The binder covers a surface of the outer membrane lipoprotein-sorting protein from Cytophagaceae that is built from β-strands and the helices and loops beside them. The strands present mostly nonpolar and small polar side chains, while the helices add glutamines and arginines. The binder is an 89-residue miniprotein with four helices.

Target sequence: MKTLFLSALLVAASPALTMAQGQSTPVRFAAVQTPTLTAQTVLTKHIEALGGTEKLNALKSIIVKQTTSAQGQEVPQTLYILPGKGVRSEMNAMGFEIVVAARADSGWQVNPAQYGNAQPVALSARQARSVCAQADLFGPLVTAHEKGFAITYDGDEKIEGDLSYKLTVTTPTGNQYVAFVSQQNHMLVKLITKSSEVFYADYRNIDGYWFPHTVEVISSGNKANIIDRSFEVNKPISDNLFDMPAAK

Starting binder sequence: SEEEAEAKLMAKTKEVFRAIVNFVEFTPSEGLHDRAIAKAKKYIKDNKIELTPKEYEKMLGVLEDMIMAPMVAQGHGNPPVEEALSEED

Predicted starting complex, target first:
């Protein structure tokens, strides 16, 4: 039969070559095998499709311009984001230019629709954290993964002809939403929340990052579309844009 | 005329929007939509704004979309932040 061979010689060289280290596991495999294997596999594919963990974490700044269209009305908006540091949103709603900005748990808004002078108004800490959540640009699955929410794989479903993985996310308070990840390109294509259905489309690569350039939200039979999106990645943003303006 | 009636309805809609947007922070939160619409209904009643039932429903629909559109844009379609939905402590 065969055998073998002899290997006594290997043993002497082998303790360093027990290859245990070199042959063990790729670090990436070890990182993705914590929750259910199928859900974790889908999340890994999704994160890699968006640009990969290292690329996503390396974002230093971004300026987003977009328009939300609803009922024939358009709300143009500019977002200034320093991930982990601050968010500023400028928007024009029905002719009112509204500015909201926050860091961590401190923020302010200016609403020029107030009669007399539009003065800055401080946000509560909760409101400021909600404004800062707008820095979560890479979608609800990346956010859920980073926050450690429970994610389960619930089978497959076609979404507008696109066979997709169906994932259920459960938040710490027990709220749930359902996300659909395309099996073809691993992008998020649909989200079902308690109050809405969201569709993501027209993914484009901007300097190694993938962003949906069309987002449709349907809530109670009403539709809003985020369109005309543009992204300026790592363009310098002055930190003082997030400072509360002086009262006038 | 029909164009005059629509223009008057839009003017009334802007008045109501201004009244509620002055007290609504444009921050993503669950329940914001319901609170803003409730304020709109109260403003219409308190100021005796004359609307047919069809005009009333159309105004509320436009207001609903205008309140939610900036929140949708700011949230990128993401679900509301969990901490903003604190129920009773």
């Amino acid at each position: 039969m065969k055998t073998l061979f002899l290997s006594a010689l290997l043993v002497a060289a082998s303790p360093a070559l027990t290859m245990a280290q070199g042959q063990s596991t790729p670090v990436r495999f070890a990182a993705v095998q914590t929750p259910t294997l199928t859900a974790q596999t889908v999340l890994t594919k999704h994160i890699e499709a968006l640009g990969g963990t290292e690329k996503l974490n390396a974002l230093k700044s971004i300026i987003v311009k977009q328009t939300t269209s609803a009922q024939g009305q358009e709300v143009p908006q500019t977002l200034y984001i320093l991930p982990g540091k601050g968010v500023r949103s400028e928007m024009n709603a029905m002719g009112f230019e509204i500015v909201v900005a926050a860091r961590a748990d401190s923020g302010w808004q200016v609403n020029p629709a107030q009669y007399g002078n539009a003065q800055p108004v401080a946000l509560s800490a909760r409101q400021a954290r909600s404004v800062c959540a707008q820095a979560d640009l890479f979608g609800p699955l990346v956010t859920a993964h980073e926050k450690g929410f429970a994610i389960t794989y619930d089978g497959d479903e076609k979404i507008e002809g696109d066979l997709s993985y169906k994932l259920t996310v459960t938040t710490p308070t027990g709220n749930q939403y359902v996300a659909f990840v395309s099996q073809q390109n691993h992008m998020l294509v649909k989200l079902i929340t308690k109050s809405s259905e969201v569709f993501y489309a027209d993914y484009r690569n901007i300097d190694g990052y993938w962003f949906p350039h069309t987002v449709e939200v349907i809530s109670s039979g009403n539709k809003a579309n985020i369109i005309d999106r543009s992204f300026e990645v790592n363009k310098p943003i002055s930190d003082n844009l997030f400072d509360m303006p002086a009262a006038k | 005329s029909e164009e005059e009636a629509e223009a008057k309805l839009m003017a009334k809609t802007k008045e109501v929007f201004r009244a509620i947007v002055n007290f609504v922070e444009f921050t993503p939160s669950e329940g914001l939509h319901d609170r803003a619409i409730a304020k709109a209904k109260k403003y219409i009643k308190d100021n005796k704004i004359e609307l047919t039932p069809k005009e009333y429903e159309k105004m509320l629909g436009v207001l609903e979309d205008m309140i939610m559109a900036p929140m949708v844009a700011q949230g990128h379609g993401n679900p509301p932040v969990e901490e903003a939905l604190s129920e009773e402590d």

All structures and binding outcomes described here are computed, and none has been measured. Each mutant is made from the baseline, the best design up to that point, and compared with it. Substitutions are always in the binder, and target residues are identified as such.

## Mutant 1: A69T

A69, in helix 3, rests against target strand residue T68. Replacing it with threonine causes a large predicted loss, and the starting design remains the baseline. The mutant cannot be placed reliably on the target, so there are no new contacts to inspect. A plausible inference is that the helix lies too close to the strand to admit a β-branched side chain.

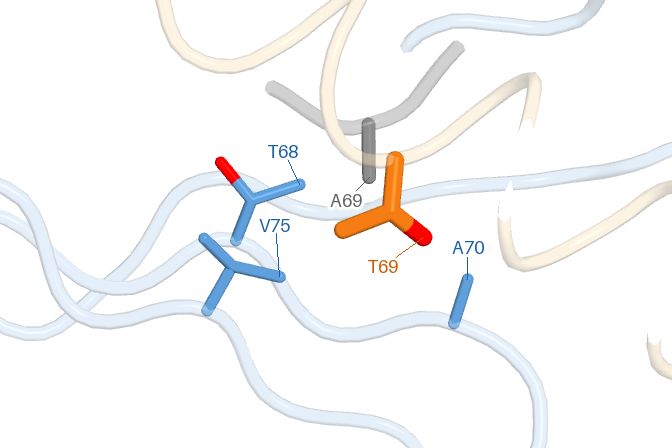
A69T beside target T68, A70 and V75, with the old side chain in gray, the new one in orange and target residues in blue. These views use one predicted model apiece and draw its polar contacts as dashes; only those that persist from model to model count as bonds in the text.

## Mutant 2: E83D

E83, in helix 4, only grazes target R126 and R129. Shortening it to aspartate is predicted to be harmless but no help, and the baseline stands. D83 has no lasting contact with the target, and the glutamate probably had little to lose.

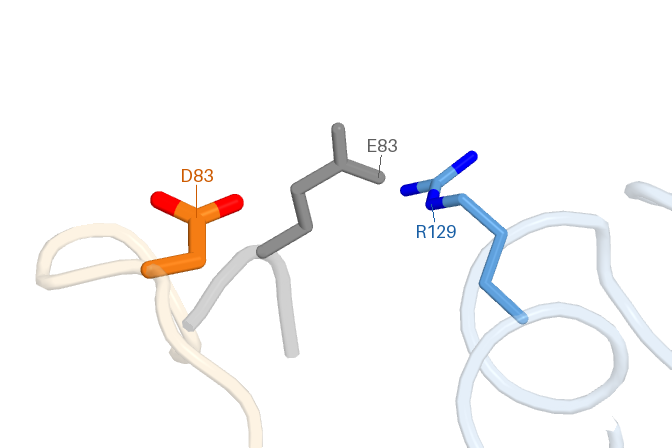
E83D shown with target R129.

## Mutant 3: F17Y

F17, in helix 1, lies against target loop residue M94, and tyrosine adds a hydroxyl to its ring. Predicted affinity rises sharply, and F17Y enters the baseline.

Y17 keeps target M94 and also reaches target F96. Further along the helix, binder F23 gains target M91 and I98 and binder V24 gains target Q127, while binder N22 and F26 lose target Q114 and M91, respectively. No hydrogen bond from the hydroxyl to the target appears, so the benefit may come from better seating of the ring and its helix on this nonpolar patch.

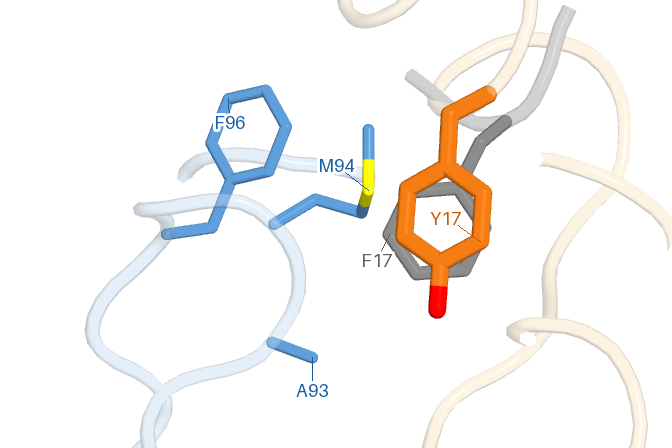
F17Y shown with target A93, M94 and F96.

## Mutant 4: P70L

P70 sits in helix 3 and contacts target strand residues V75 and M91. With leucine in its place the modelled interface improves, and the baseline becomes F17Y/P70L.

L70 contacts target V75 and A93, and the binder shifts on the target. Binder R18 and N22 gain hydrogen bonds to the target backbone at P112 and A113, respectively, while binder F23 leaves target M91 and I98. Leucine suits these nonpolar strands and supplies the backbone NH that proline lacks, so either side-chain fit or a more regular helix could account for the gain.

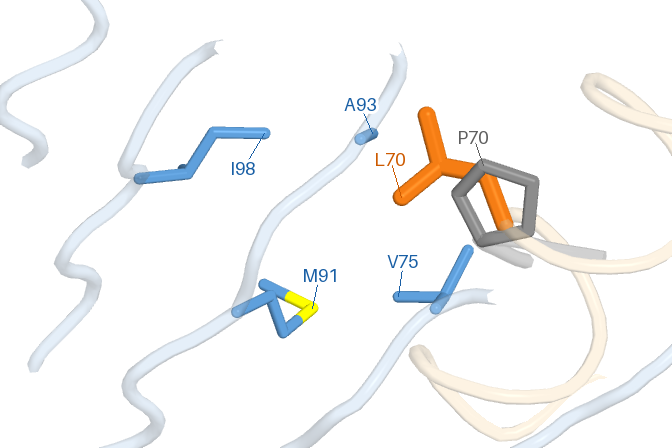
P70L shown with target V75, M91, A93 and I98.

## Mutant 5: V81L

V81, in helix 4, leans on target R129. Leucine leaves predicted affinity about level and is not carried forward. L81 meets target S130 instead, and binder P79 and P80 gain contacts, but binder E82 loses its hydrogen bond to target T173. These changes may offset one another.

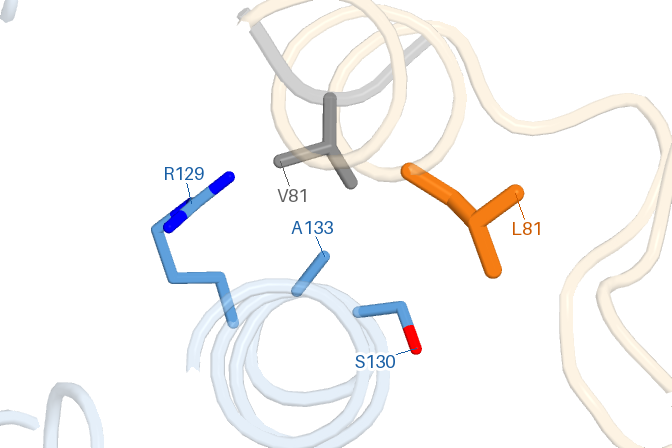
V81L shown with target R129, S130 and A133.

## Mutant 6: R18Y

R18, in helix 1, lies along target F96, A113 and Y115 and hydrogen bonds to the target backbone at P112, A113 and Q114. Tyrosine here is predicted to be harmful, so arginine stays.

Y18 still touches target F96 and A113, and bonds to the target backbone from A113 through G116. However, the bond to target P112 is gone, and binder N22 loses its bonds to target A113 and Y115. A flexible arginine probably serves these backbone carbonyls better than a rigid ring, while leaving room for its neighbour.

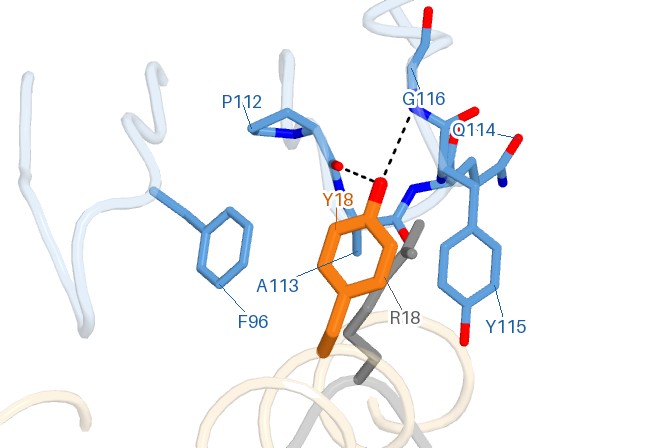
R18Y shown with target F96 and the segment from P112 to G116.

## Mutant 7: E83Y

In the current baseline, E83 forms a salt bridge with target R126. Exchanging it for tyrosine brings neither a predicted gain nor a loss, and the baseline is kept. Y83 lies against target T171, N175 and Y177 and bonds to the backbone of target Q176. This new patch may only compensate for the salt bridge and for the hydrogen bonds that binder N22 loses.

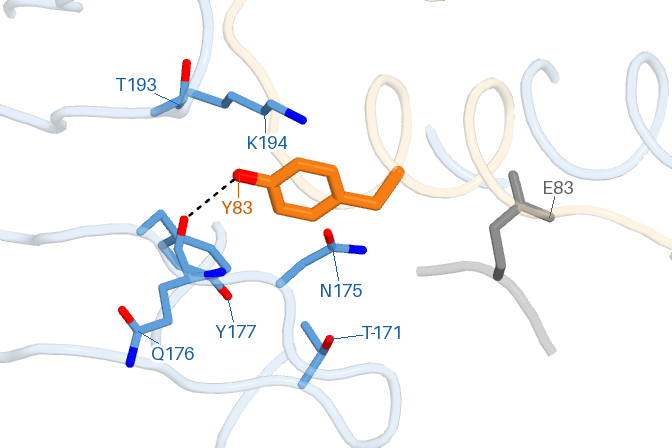
E83Y, with the old binder laid onto the new pose, among target T171, N175, Q176, Y177, T193 and K194.

## Mutant 8: T27G/E30A/Q74R

In the loop after helix 1, T27 contacts target R126 and Q127, and E30 forms a salt bridge with target K194. Q74, in helix 3, touches target M91. Together the three substitutions leave the modelled interface about as good as before, and none is retained.

G27 has no persistent contact, and A30 merely brushes target S195. R74 keeps target M91 and adds hydrogen bonds to target S130 and Q134. Those bonds may balance the losses in the loop, but the separate effects are unresolved.

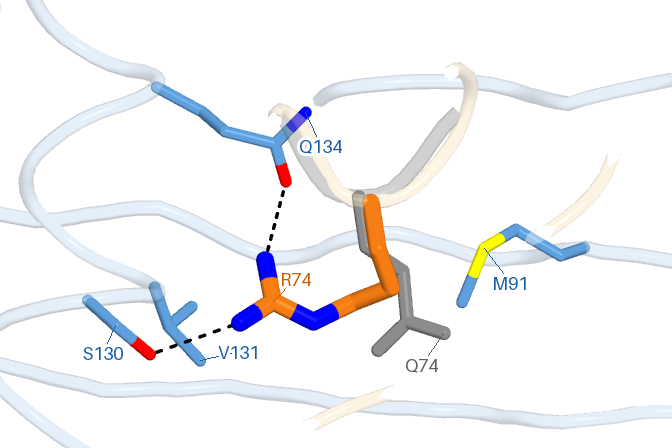
Q74R shown with target M91, S130, V131 and Q134.

## Mutant 9: V81A

V81, which contacts target R129, is here trimmed to alanine. Predicted affinity hardly moves, and valine remains. A81 still reaches target R129, which also gains a salt bridge with binder D89. Taken with V81L, this suggests that size matters little among the aliphatic residues tried here.

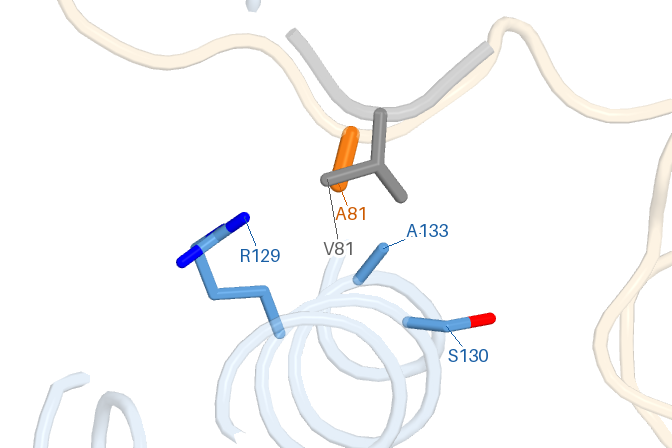
V81A shown with target R129, S130 and A133.

## Mutant 10: E25L/T27Q/Q74G

E25, in helix 1, forms a salt bridge with target R126 and touches target Q127. Binder T27 contacts the same pair, and binder Q74 meets target M91. The combination is predicted to be neutral and is set aside.

L25 now contacts target M91, while Q27 has no stable partner and G74 only skims target Q134. Binder Y17 and F26 gain target A93 and V100, respectively. New nonpolar contacts may make up for the polar ones given away.

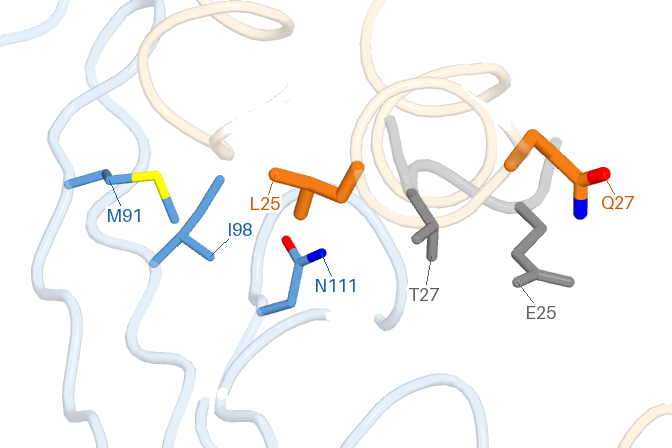
E25L/T27Q, with the old binder laid onto the new pose, beside target M91, I98 and N111.

## Mutant 11: Y17F/V21M/V72E

Y17 contacts target M94, F96 and A113, the last shared with its helix 1 neighbour V21. V72, in helix 3, sits among target T68, V217, A224 and I226. With all three replaced, predicted affinity is essentially unchanged, and the baseline holds.

F17 retains the tyrosine's partners, M21 keeps target A113 and bonds through its backbone to target Q114, and E72 keeps only target V217 and A224. Undoing F17Y might have been expected to cost much more. Either phenylalanine suffices once the ring reaches target F96, or the other substitutions mask a loss.

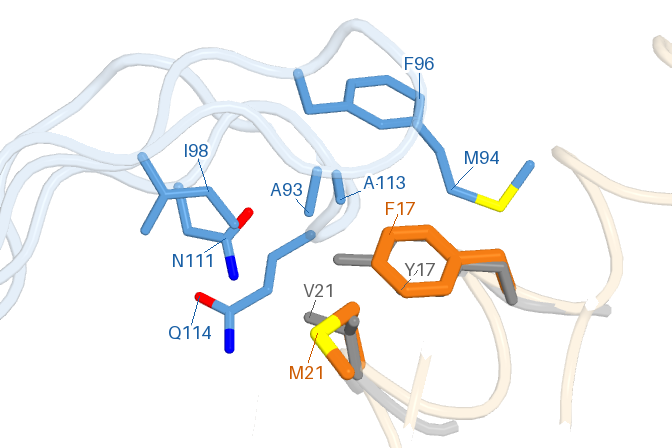
Y17F/V21M shown with target A93, M94, F96, I98, N111, A113 and Q114.

## Mutant 12: T13F

T13, in helix 1, makes only glancing contact with target M94. With phenylalanine the modelled interface deteriorates, and threonine is kept. F13 engages target M94 no better, while binder N22 loses target Y115 and binder T27 loses target R126. The local contacts do not explain the result, although the bulky ring may disturb how the helix sits.

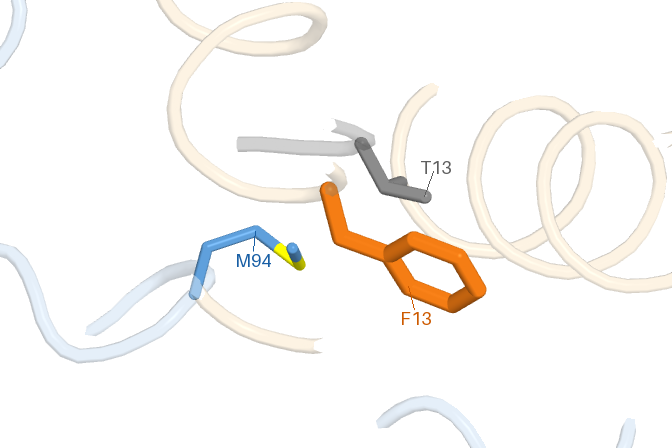
T13F shown with target M94.

## Mutant 13: F23W

F23, in helix 1, has no consistent target contact in this baseline. Enlarging it to tryptophan is predicted to make no real difference, and the substitution is not adopted. W23 is equally unengaged, which probably explains the tolerance.

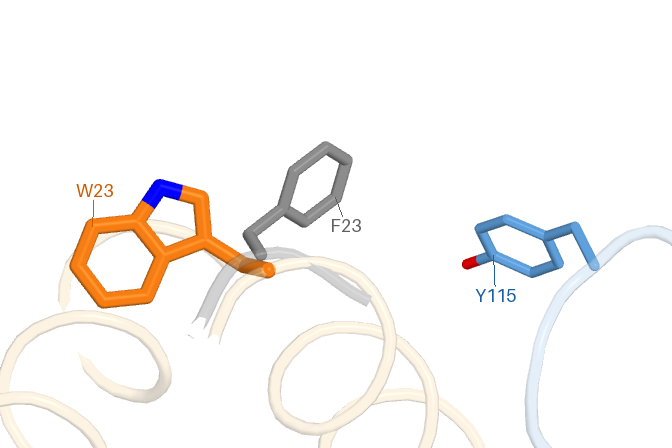
F23W shown with target Y115.

## Mutant 14: E25L/D65G/P80A

E25 pairs with target R126 and touches target Q127. D65, in helix 3, lies against target A70, Q71 and Q73, and P80, in helix 4, just reaches target N175. The three substitutions give a predicted gain, and all join the baseline.

The new residues touch the target only lightly: L25 at target M91, I98, Q109 and N111, G65 at the aspartate's former partners, and A80 at target A133 and D136. The binder shifts, bringing Y17 onto target A93, and binder N22 trades hydrogen bonds with target A113 and Y115 for bonds with target Q109 and Q114. Removing two charges and a proline may allow a better overall fit. No single substitution can be credited, and E25L was also part of a neutral combination.

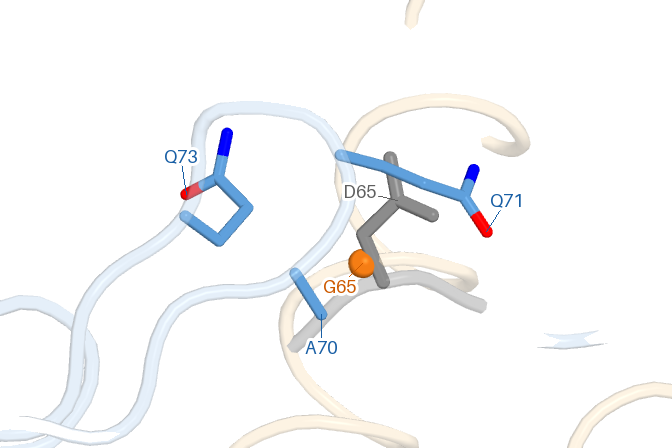
D65G shown with target A70, Q71 and Q73.

## Mutant 15: G77W

G77, in the loop before helix 4, is in marginal contact with target L191, T193, S195, S196 and V198. Tryptophan leaves predicted affinity much the same, so glycine stays. W77 spreads over target V198, Y200, V217 and I226, while binder D89 loses its salt bridge with target R126. That loss, or strain from replacing a loop glycine, may cancel the added nonpolar contact.

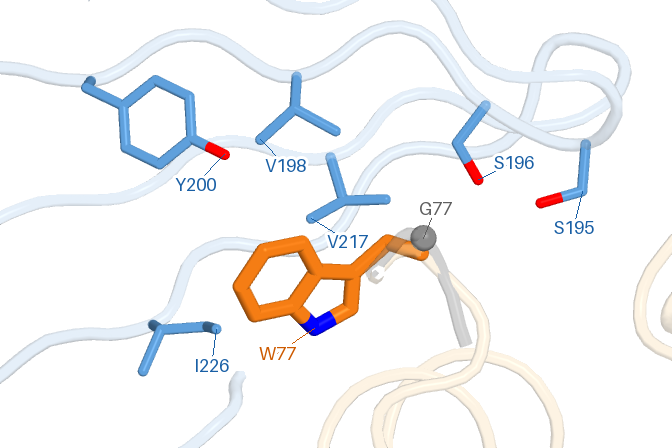
G77W shown with target S195, S196, V198, Y200, V217 and I226.

## What the predictions favor

The best design carries F17Y/E25L/D65G/P70L/P80A. Its interface is modelled with confidence, and its predicted binding is far better than that of the start.

Final binder sequence: SEEEAEAKLMAKTKEVYRAIVNFVLFTPSEGLHDRAIAKAKKYIKDNKIELTPKEYEKMLGVLEGMIMALMVAQGHGNPAVEEALSEED

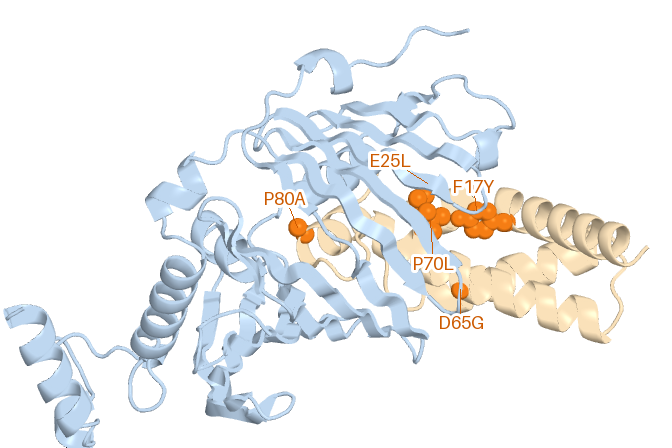
The final complex, with the target in pale blue, the binder in pale orange and the side chains that differ from the start as orange spheres.

On helix 1, the predictions favor an aromatic ring at position 17 against target M94, with tyrosine preferred in the only isolated comparison. They also favor arginine at 18, lying on target F96 and bonding to the target backbone. Binder V21 and N22 extend this patch around target Q114.

Helix 3 meets the target strands through the nonpolar M66, M68, A69, V72 and A73. Here the predictions favor small alanine at 69 and leucine over proline at 70, although L70 is not among the main contacts in the final pose. Glycine at 65 is supported only together with L25 and A80.

Helix 4 and the tail place P79 against target P140, Y177 and L191, and the acidic E87 and D89 against target R129 and R126. Binder positions 23, 77, 81 and 83 tolerate the substitutions tried, but extra contact there brings no predicted benefit. The changes to avoid, according to the predictions, are phenylalanine at 13, tyrosine at 18 and, above all, threonine at 69.